A nanobody against a PqqD family peptide chaperone

The surface covered by this nanobody combined exposed aromatic and aliphatic side chains on short helices with loops rich in acidic residues. It belonged to an HPr-rel-A system PqqD family peptide chaperone from Sedimenticola, possibly one domain of the protein. All structures and binding outcomes here were predicted by computer, and none was measured.

Target sequence: MNLNGASLKVSHSAWSLATSGEYHWAQWNDSDEIVLYFTGSGDTFLISYFGYLLLDALKGSPKTAEDLDKLLSASDSIPHDLLPIPKEMIDSHLFHFQKLGLIEL

Starting nanobody: QVQLQESGGGLVQAGGSLRLSCAASGNLSNVFMMGWYRQAPGKEREFVAGILSGGSTAYADSVKGRFTISRDNAKNTVYLQMNSLKPEDTAVYYCAVVKRGPGSLGRLRPYWGQGTQVTVSS

Modelled complex:
């Protein structure tokens, strides 16, 4: 069996939103956190605002961590004073979301 | 509308330790992150460490394993424990409080402290 991704590095892996459900968002309180209901699992999550920005950026097409960095760095949501976006902040959110079943390779 | 008071900087020998503190006051609603940036002369300001409102942390690669960020929510104070200091850690360290703007697509807004000098001699 040929595995096309055998030499693929983590930074080149493209992430997609999970296809098993839909994402519903609400601001729960006066905090930064966003309430997410995912119909695929029936679970409700509290995610950081940055996590919301990542999931929102994954709508429409698969994106690598590098693609997400470029998109968010160009957006109005993140001011110049906070650039470059810390790589670990992107990577840790993506891996956490994968563990929760919210995103997939 | 956010006031930041940094302390704990100074001169230390390589291999030594320092602990920075940053007390935040004022309007602290919708804080996304409290953290530290640093700027060495002639260089761009760079991220050092941050702690998000939910408690998760992030570190620059250059400080991982040596620096630890922590927070006392009752005091609205963030700390940076800096161990195994190297001359290349010499910089002005700035506390940052980053708030989320209103709505799900609000702009992040940083508030900066005035900075505290850390100097690591060889």
């Amino acid at each position: 069996m040929n595995l096309n991704g055998a030499s693929l590095k983590v930074s080149h892996s493209a992430w997609s939103l999970a296809t098993s459900g839909e994402y519903h968002w609400a601001q729960w309180n006066d905090s930064d956190e966003i309430v997410l209901y995912f119909t695929g699992s029936g679970d409700t999550f509290l995610i950081s605002y940055f996590g919301y920005l990542l999931l929102d950026a994954l709508k429409g097409s698969p994106k690598t961590a590098e693609d997400l960095d470029k998109l968010l760095s160009a957006s109005d949501s993140i001011p110049h004073d906070l650039l470059p976006i810390p790589k670990e902040m992107i990577d840790s959110h993506l891996f956490h979301f994968q563990k929760l079943g919210l995103i997939e390779l | 509308q956010v006031q930041l008071q940094e302390s704990g900087g100074g001169l230390v020998q390589a291999g030594g330790s320092l602990r920075l503190s940053c007390a935040a006051s004022g309007n602290l609603s919708n804080v996304f992150m409290m953290g530290w940036y640093r700027q060495a002369p002639g260089k761009e300001r760079e991220f050092v460490a941050g702690i998000l409102s939910g408690g998760s942390t992030a570190y620059a690669d250059s400080v991982k394993g040596r620096f630890t960020i922590s927070r006392d929510n009752a005091k609205n104070t963030v700390y940076l424990q800096m161990n195994s200091l190297k001359p290349e850690d010499t910089a002005v360290y700035y506390c940052a409080v980053v708030k989320r703007g209103p709505g799900s697509l609000g702009r992040l807004r940083p508030y900066w402290g005035q900075g505290t000098q850390v100097t690591v001699s060889s």

Residues are numbered sequentially along each chain, without an antibody numbering scheme. Each round tested substitutions in the reference, the best design up to that point.

Round 1 examined F32N in CDR1 and P110V in CDR3. Binder F32 had rested against target F50, and P110 against target P79 and L82. Predicted binding was enhanced, and the pair entered the reference. In a shifted pose, N32 touched target S48 and F50 and hydrogen-bonded to the backbone of Y49 and F50, while V110 met target D81 and L82. Binder S29 and N30 gained hydrogen bonds to target D32, although binder S53 lost its own, and two links to target E88 disappeared. The backbone bonds, which a phenyl ring cannot make, may have helped, but neither substitution was tested alone.

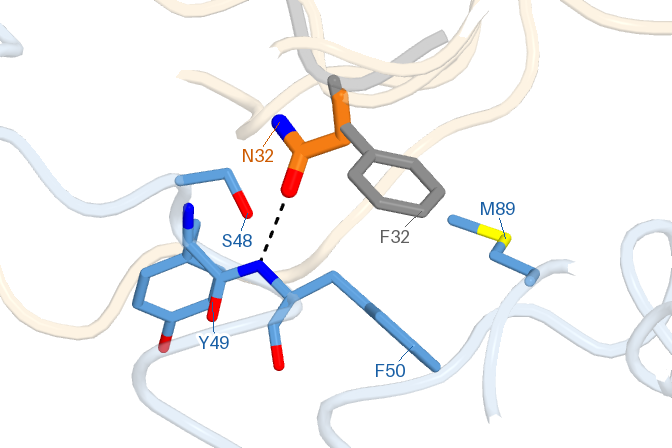
F32N near target S48, Y49 and F50, overlaid in the new pose, with the old side chain gray, the new one orange and target residues blue. These views use one predicted model apiece and draw its polar contacts as dashes; a bond that most other predictions lack is treated as absent in the text.

Round 2 combined L108N and V110N in CDR3. Binder L108 had lain against target Y49, F50 and P79, sharing a backbone hydrogen bond with S77, and V110 had touched target D81 and L82. The variant was predicted to bind less tightly than the reference. It adopted a different pose, with both asparagines hydrogen-bonded to target T44. Two amides probably suited the original, largely hydrophobic patch poorly.

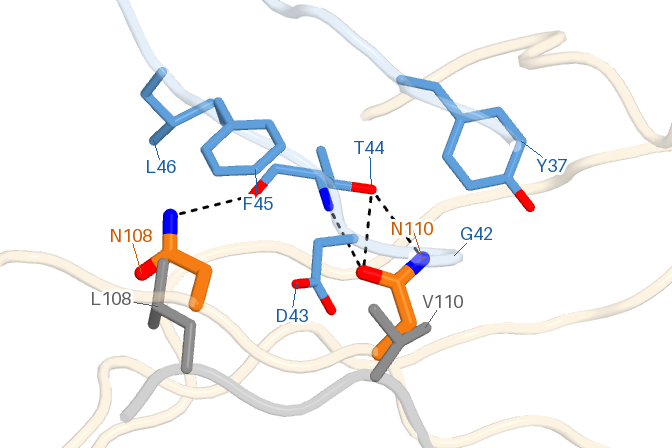
L108N and V110N, overlaid in the new pose, near target D43, T44 and F45.

Round 3 introduced Y59P in CDR2, where the tyrosine only grazed target E88. Judged against the reference, it conferred improved predicted binding and was kept. Proline made equally little contact, but binder D61 gained a salt bridge to target K87. Proline restricts the backbone, so the benefit may have come from positioning its neighbours.

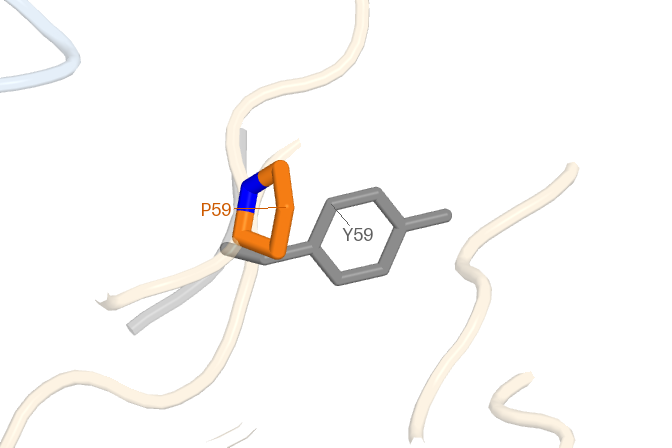
Y59P, with no target residue near enough to be drawn.

Round 4 tried L52H in CDR2, where the leucine sat against target S92 and H93 on a helix. The modelled interface was plausibly much less stable. Histidine touched the same residues, so the contacts did not explain the loss. A flat, polar ring may have fitted there less well than leucine.

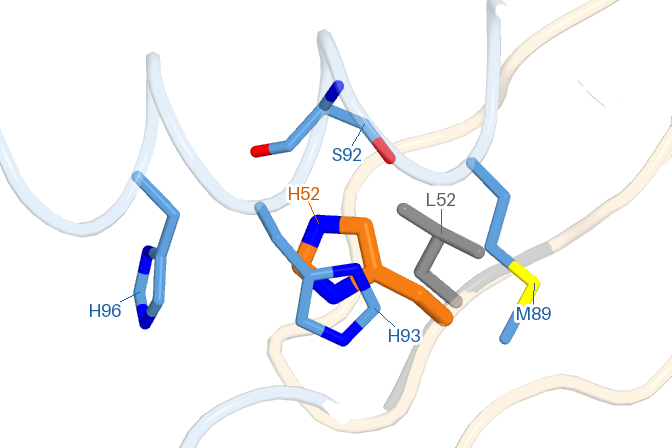
L52H near target M89, S92, H93 and H96.

Round 5 examined N27F in CDR1, at a residue that merely brushed target D32. Predicted binding was essentially unaffected, and the reference stood. Phenylalanine found no lasting partner. Binder S29 and N30 lost their contacts with target D32, while binder N32, L52 and R100 gained contacts with target D32, M89 and Q27 respectively, changes that may have cancelled out.

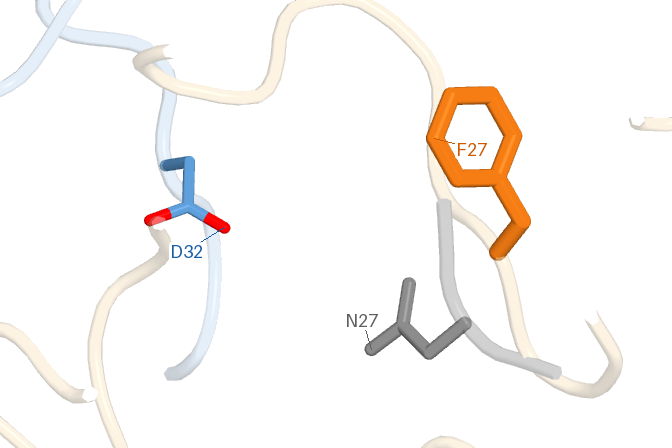
N27F near target D32.

Round 6 made P59R, replacing the proline that lay at the margin of target E88. This complex was expected to be less tight than the reference. Despite its charge, arginine hardly engaged E88. Binder L52 traded target S92 for M89, binder F47 left target E88, and the bridge from binder D61 to target K87 vanished. This again suggested that proline acted through its neighbours.

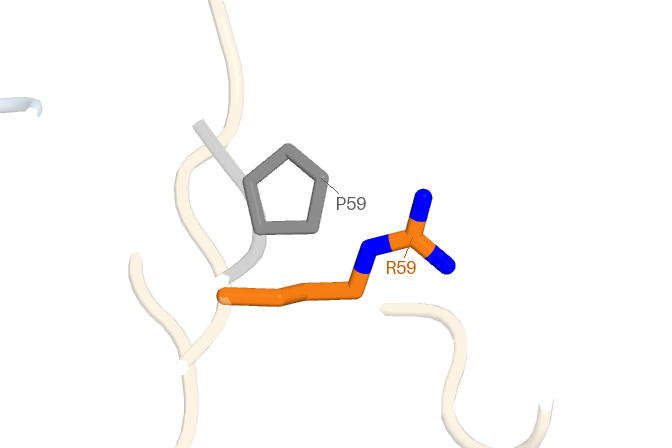
P59R, with no target residue within drawing range.

Round 7 tested S29K in CDR1, where serine hydrogen-bonded to target D32. Relative to the reference, it conferred no appreciable change in predicted binding and was not kept. Lysine only skimmed D32, and binder R107 lost its bond to the backbone of target D76. The serine's bond therefore seemed dispensable.

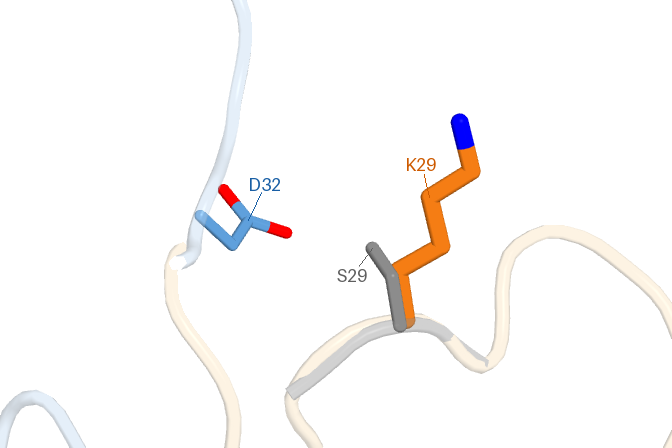
S29K near target D32.

Round 8 applied L108N alone, changing the leucine that lay against target Y49, F50 and P79. The interface was plausibly far less stable, as the prediction yielded no reliable pose. Asparagine is close to leucine in size, which suggested that the patch needed a hydrophobic partner.

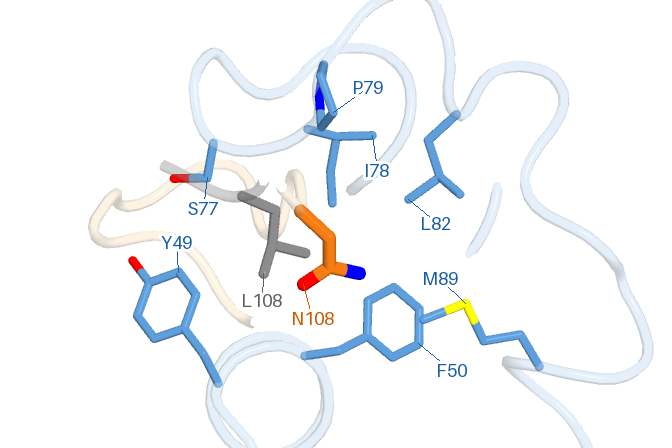
L108N, overlaid on the reference pose, near target Y49, F50, P79 and L82.

Round 9 examined L108H, at the same leucine on the same patch. Predicted binding was greatly diminished, and the binder could not be placed with confidence. Histidine offers a ring, but its polar nitrogens were probably costly to bury there.

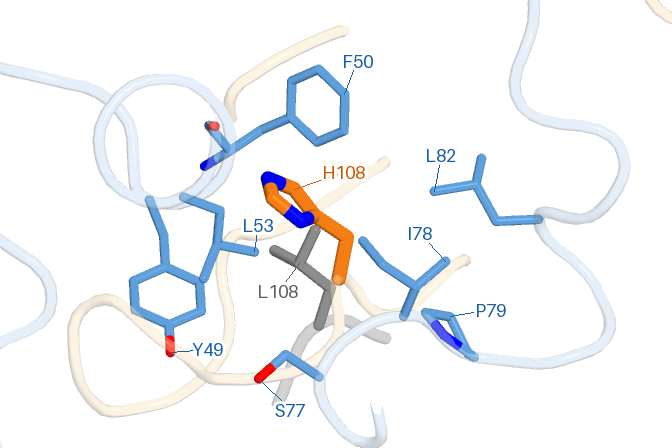
L108H, overlaid on the reference pose, near target Y49, F50, L53 and P79.

Round 10 paired K99R with L108V in CDR3. Binder K99 had formed a salt bridge with target D32, and L108 had covered target Y49, F50 and P79. The variant was predicted to bind far less tightly, with no dependable pose. Both substitutions preserved chemical class, so shape may have mattered: valine is shorter than leucine, and arginine bulkier than lysine. Their effects could not be separated.

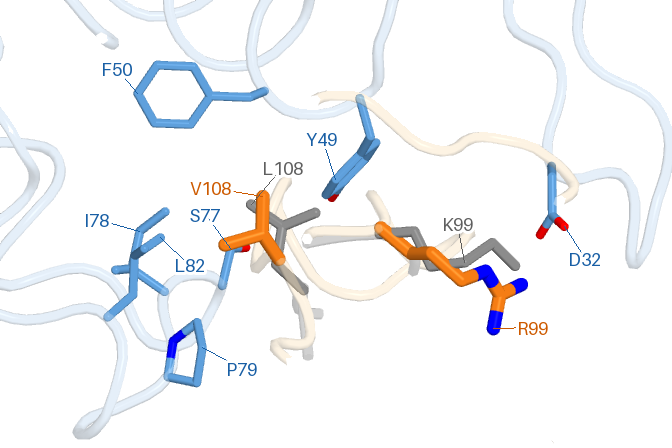
K99R and L108V, overlaid on the reference pose, near target D32, Y49, F50 and P79.

Round 11 combined P59R, at the fringe of target E88, with V110R, where valine touched target D81 and L82. Against the reference, they conferred greatly diminished predicted binding, and no convincing pose emerged. P59R alone had cost less, so V110R probably added to the damage, perhaps by crowding L82 despite the acid beside it.

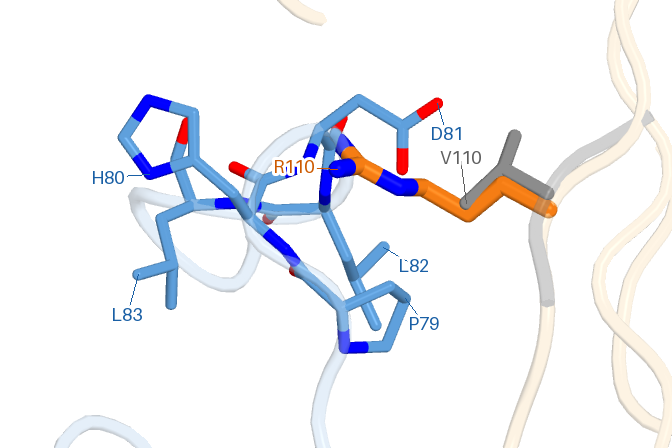
V110R, overlaid on the reference pose, near target P79, D81 and L82.

Round 12 brought together N30R, L52V and R107I. Binder N30 had bonded to the backbone of target D32, and L52 had touched target S92 and H93. Binder R107 had rested on target D76 and S77, bonding to the D76 backbone. The modelled interface was plausibly much less stable, and its geometry was uncertain. Lost hydrogen bonds or valine's shorter reach could each have contributed.

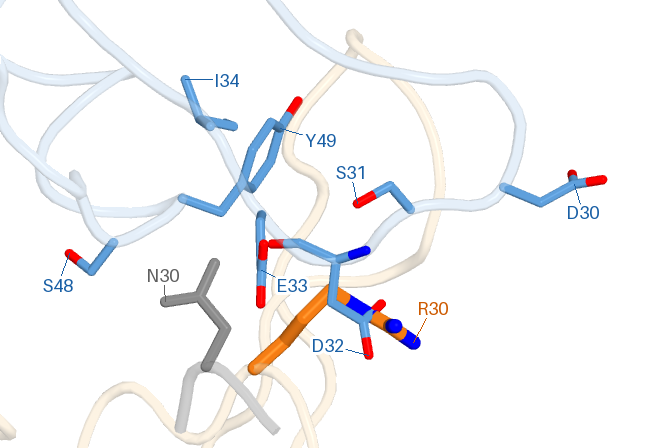
N30R, overlaid on the reference pose, near target D30, S31, D32 and E33.

Round 13 examined G54E in CDR2 with R100K and G106P in CDR3. Binder G54 had no persistent contact, and G106 only brushed target Y49. Binder R100 had leaned on that tyrosine and bonded to the backbone of target S31. Predicted binding was enhanced, and all three joined the reference. E54 reached target H96, K100 kept Y49 and formed a salt bridge with target D32, and P106 lay against Y49 with a backbone hydrogen bond to it. Binder N30 also bonded to the Y49 backbone. Charge pairing and a stiffer loop may both have helped, though no single substitution could be credited.

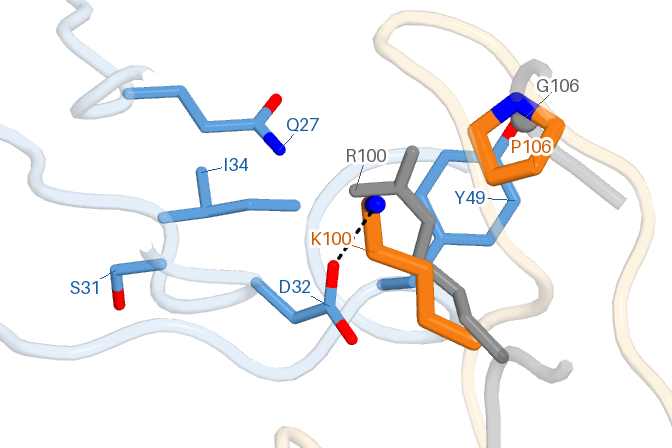
R100K and G106P near target Q27, S31, D32 and Y49.

Round 14 tried L52F, E54K and L108T. Binder L52 had contacted target S92 and H93, E54 target H96, and L108 target Y49, F50 and P79. The complex was expected to be far weaker than the reference and had no trustworthy pose. A smaller, polar residue at 108 was a likely cause, but the added bulk at 52 and reversed charge at 54 could also have mattered.

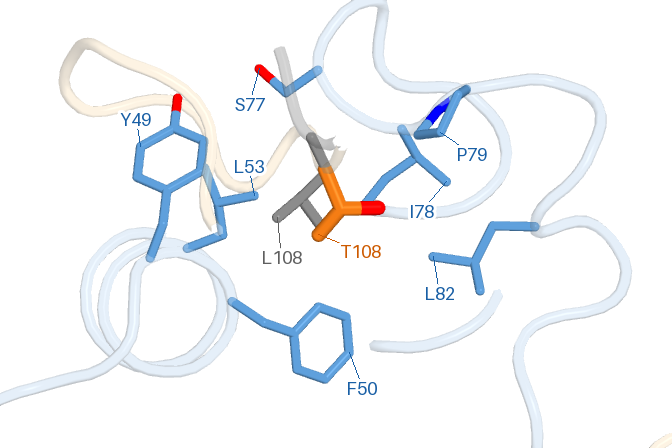
L108T, overlaid on the reference pose, near target Y49, F50, S77 and P79.

Round 15 paired N32M with E54N. Binder N32 had touched target S48 and F50 and bonded to the Y49 and F50 backbone, while E54 met target H96. Judged against the reference, the pair conferred diminished predicted binding. M32 lay on target F50 and M89 without those bonds, and N54 still touched H96. Binder L108 gained target I78, but binder V98 lost target M89 and K100 lost target Y49. The missing backbone bonds echoed round 1, although removing the charge at 54 may have contributed.

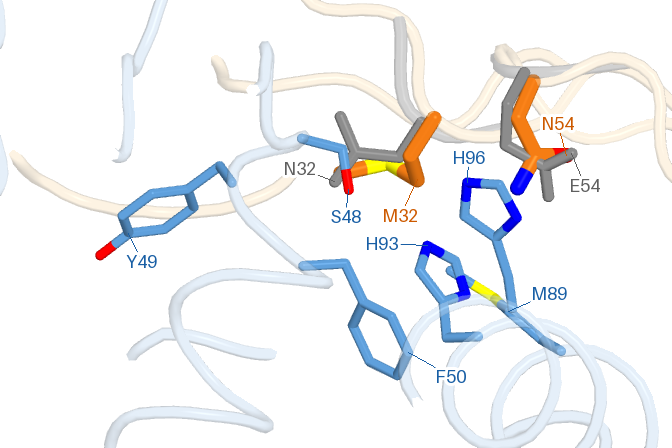
N32M and E54N near target Y49, F50, M89 and H96.

Round 16 combined P106V and L108T. Binder P106 had rested on and bonded to target Y49, which L108 also covered along with F50 and P79. The predicted interface was plausibly far less stable, with no credible pose. Threonine probably filled the patch poorly, and losing proline may have loosened the loop.

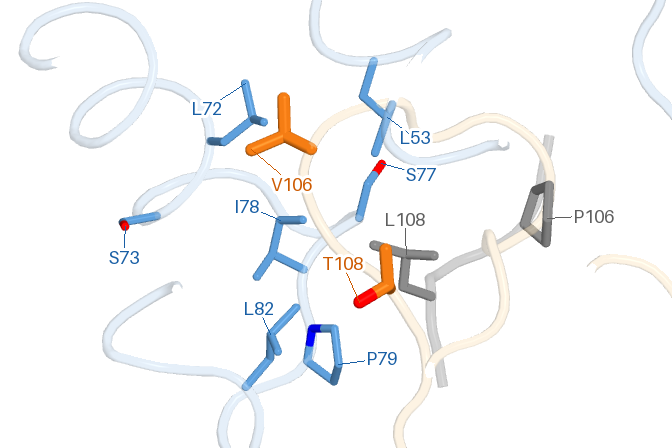
P106V and L108T, overlaid on the reference pose, near target S77, I78, P79 and L82.

The best design was that of round 13, carrying F32N, G54E, Y59P, R100K, G106P and P110V. It was predicted to bind far better than the start, with a confidently modelled interface.

Final nanobody: QVQLQESGGGLVQAGGSLRLSCAASGNLSNVNMMGWYRQAPGKEREFVAGILSEGSTAPADSVKGRFTISRDNAKNTVYLQMNSLKPEDTAVYYCAVVKKGPGSLPRLRVYWGQGTQVTVSS

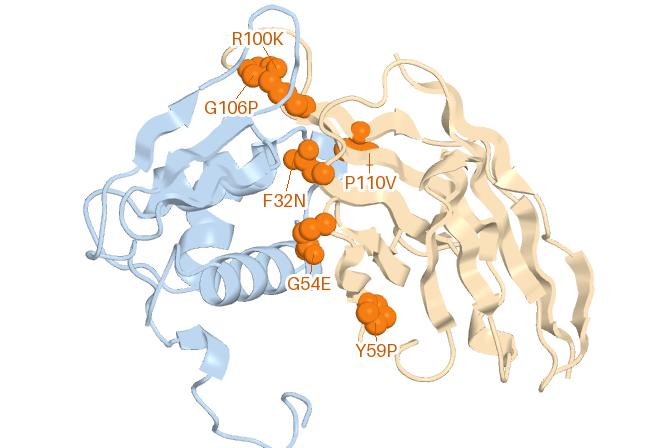
The final complex, with the target pale blue, the binder pale orange and side chains that differ from the start as orange spheres.

For this target, the predictions favored above all a leucine at binder 108, covering target Y49, F50 and P79. Every variant that replaced it fared worse, though only asparagine and histidine were tested alone. They also favored leucine at binder 52, against target S92 and H93, and proline at 59, probably for backbone shape.

With less certainty, because these arrived in groups, they favored asparagine at binder 32 to bond with the target backbone, valine at 110 against target L82, proline at 106 against target Y49, lysine at 100 opposite target D32, and glutamate at 54 beside target H96. Binder positions 27 and 29 tolerated the changes tried. The predictions argued against polar residues on the hydrophobic patch, against histidine at 52, and against adding positive charge merely because an acid lay nearby.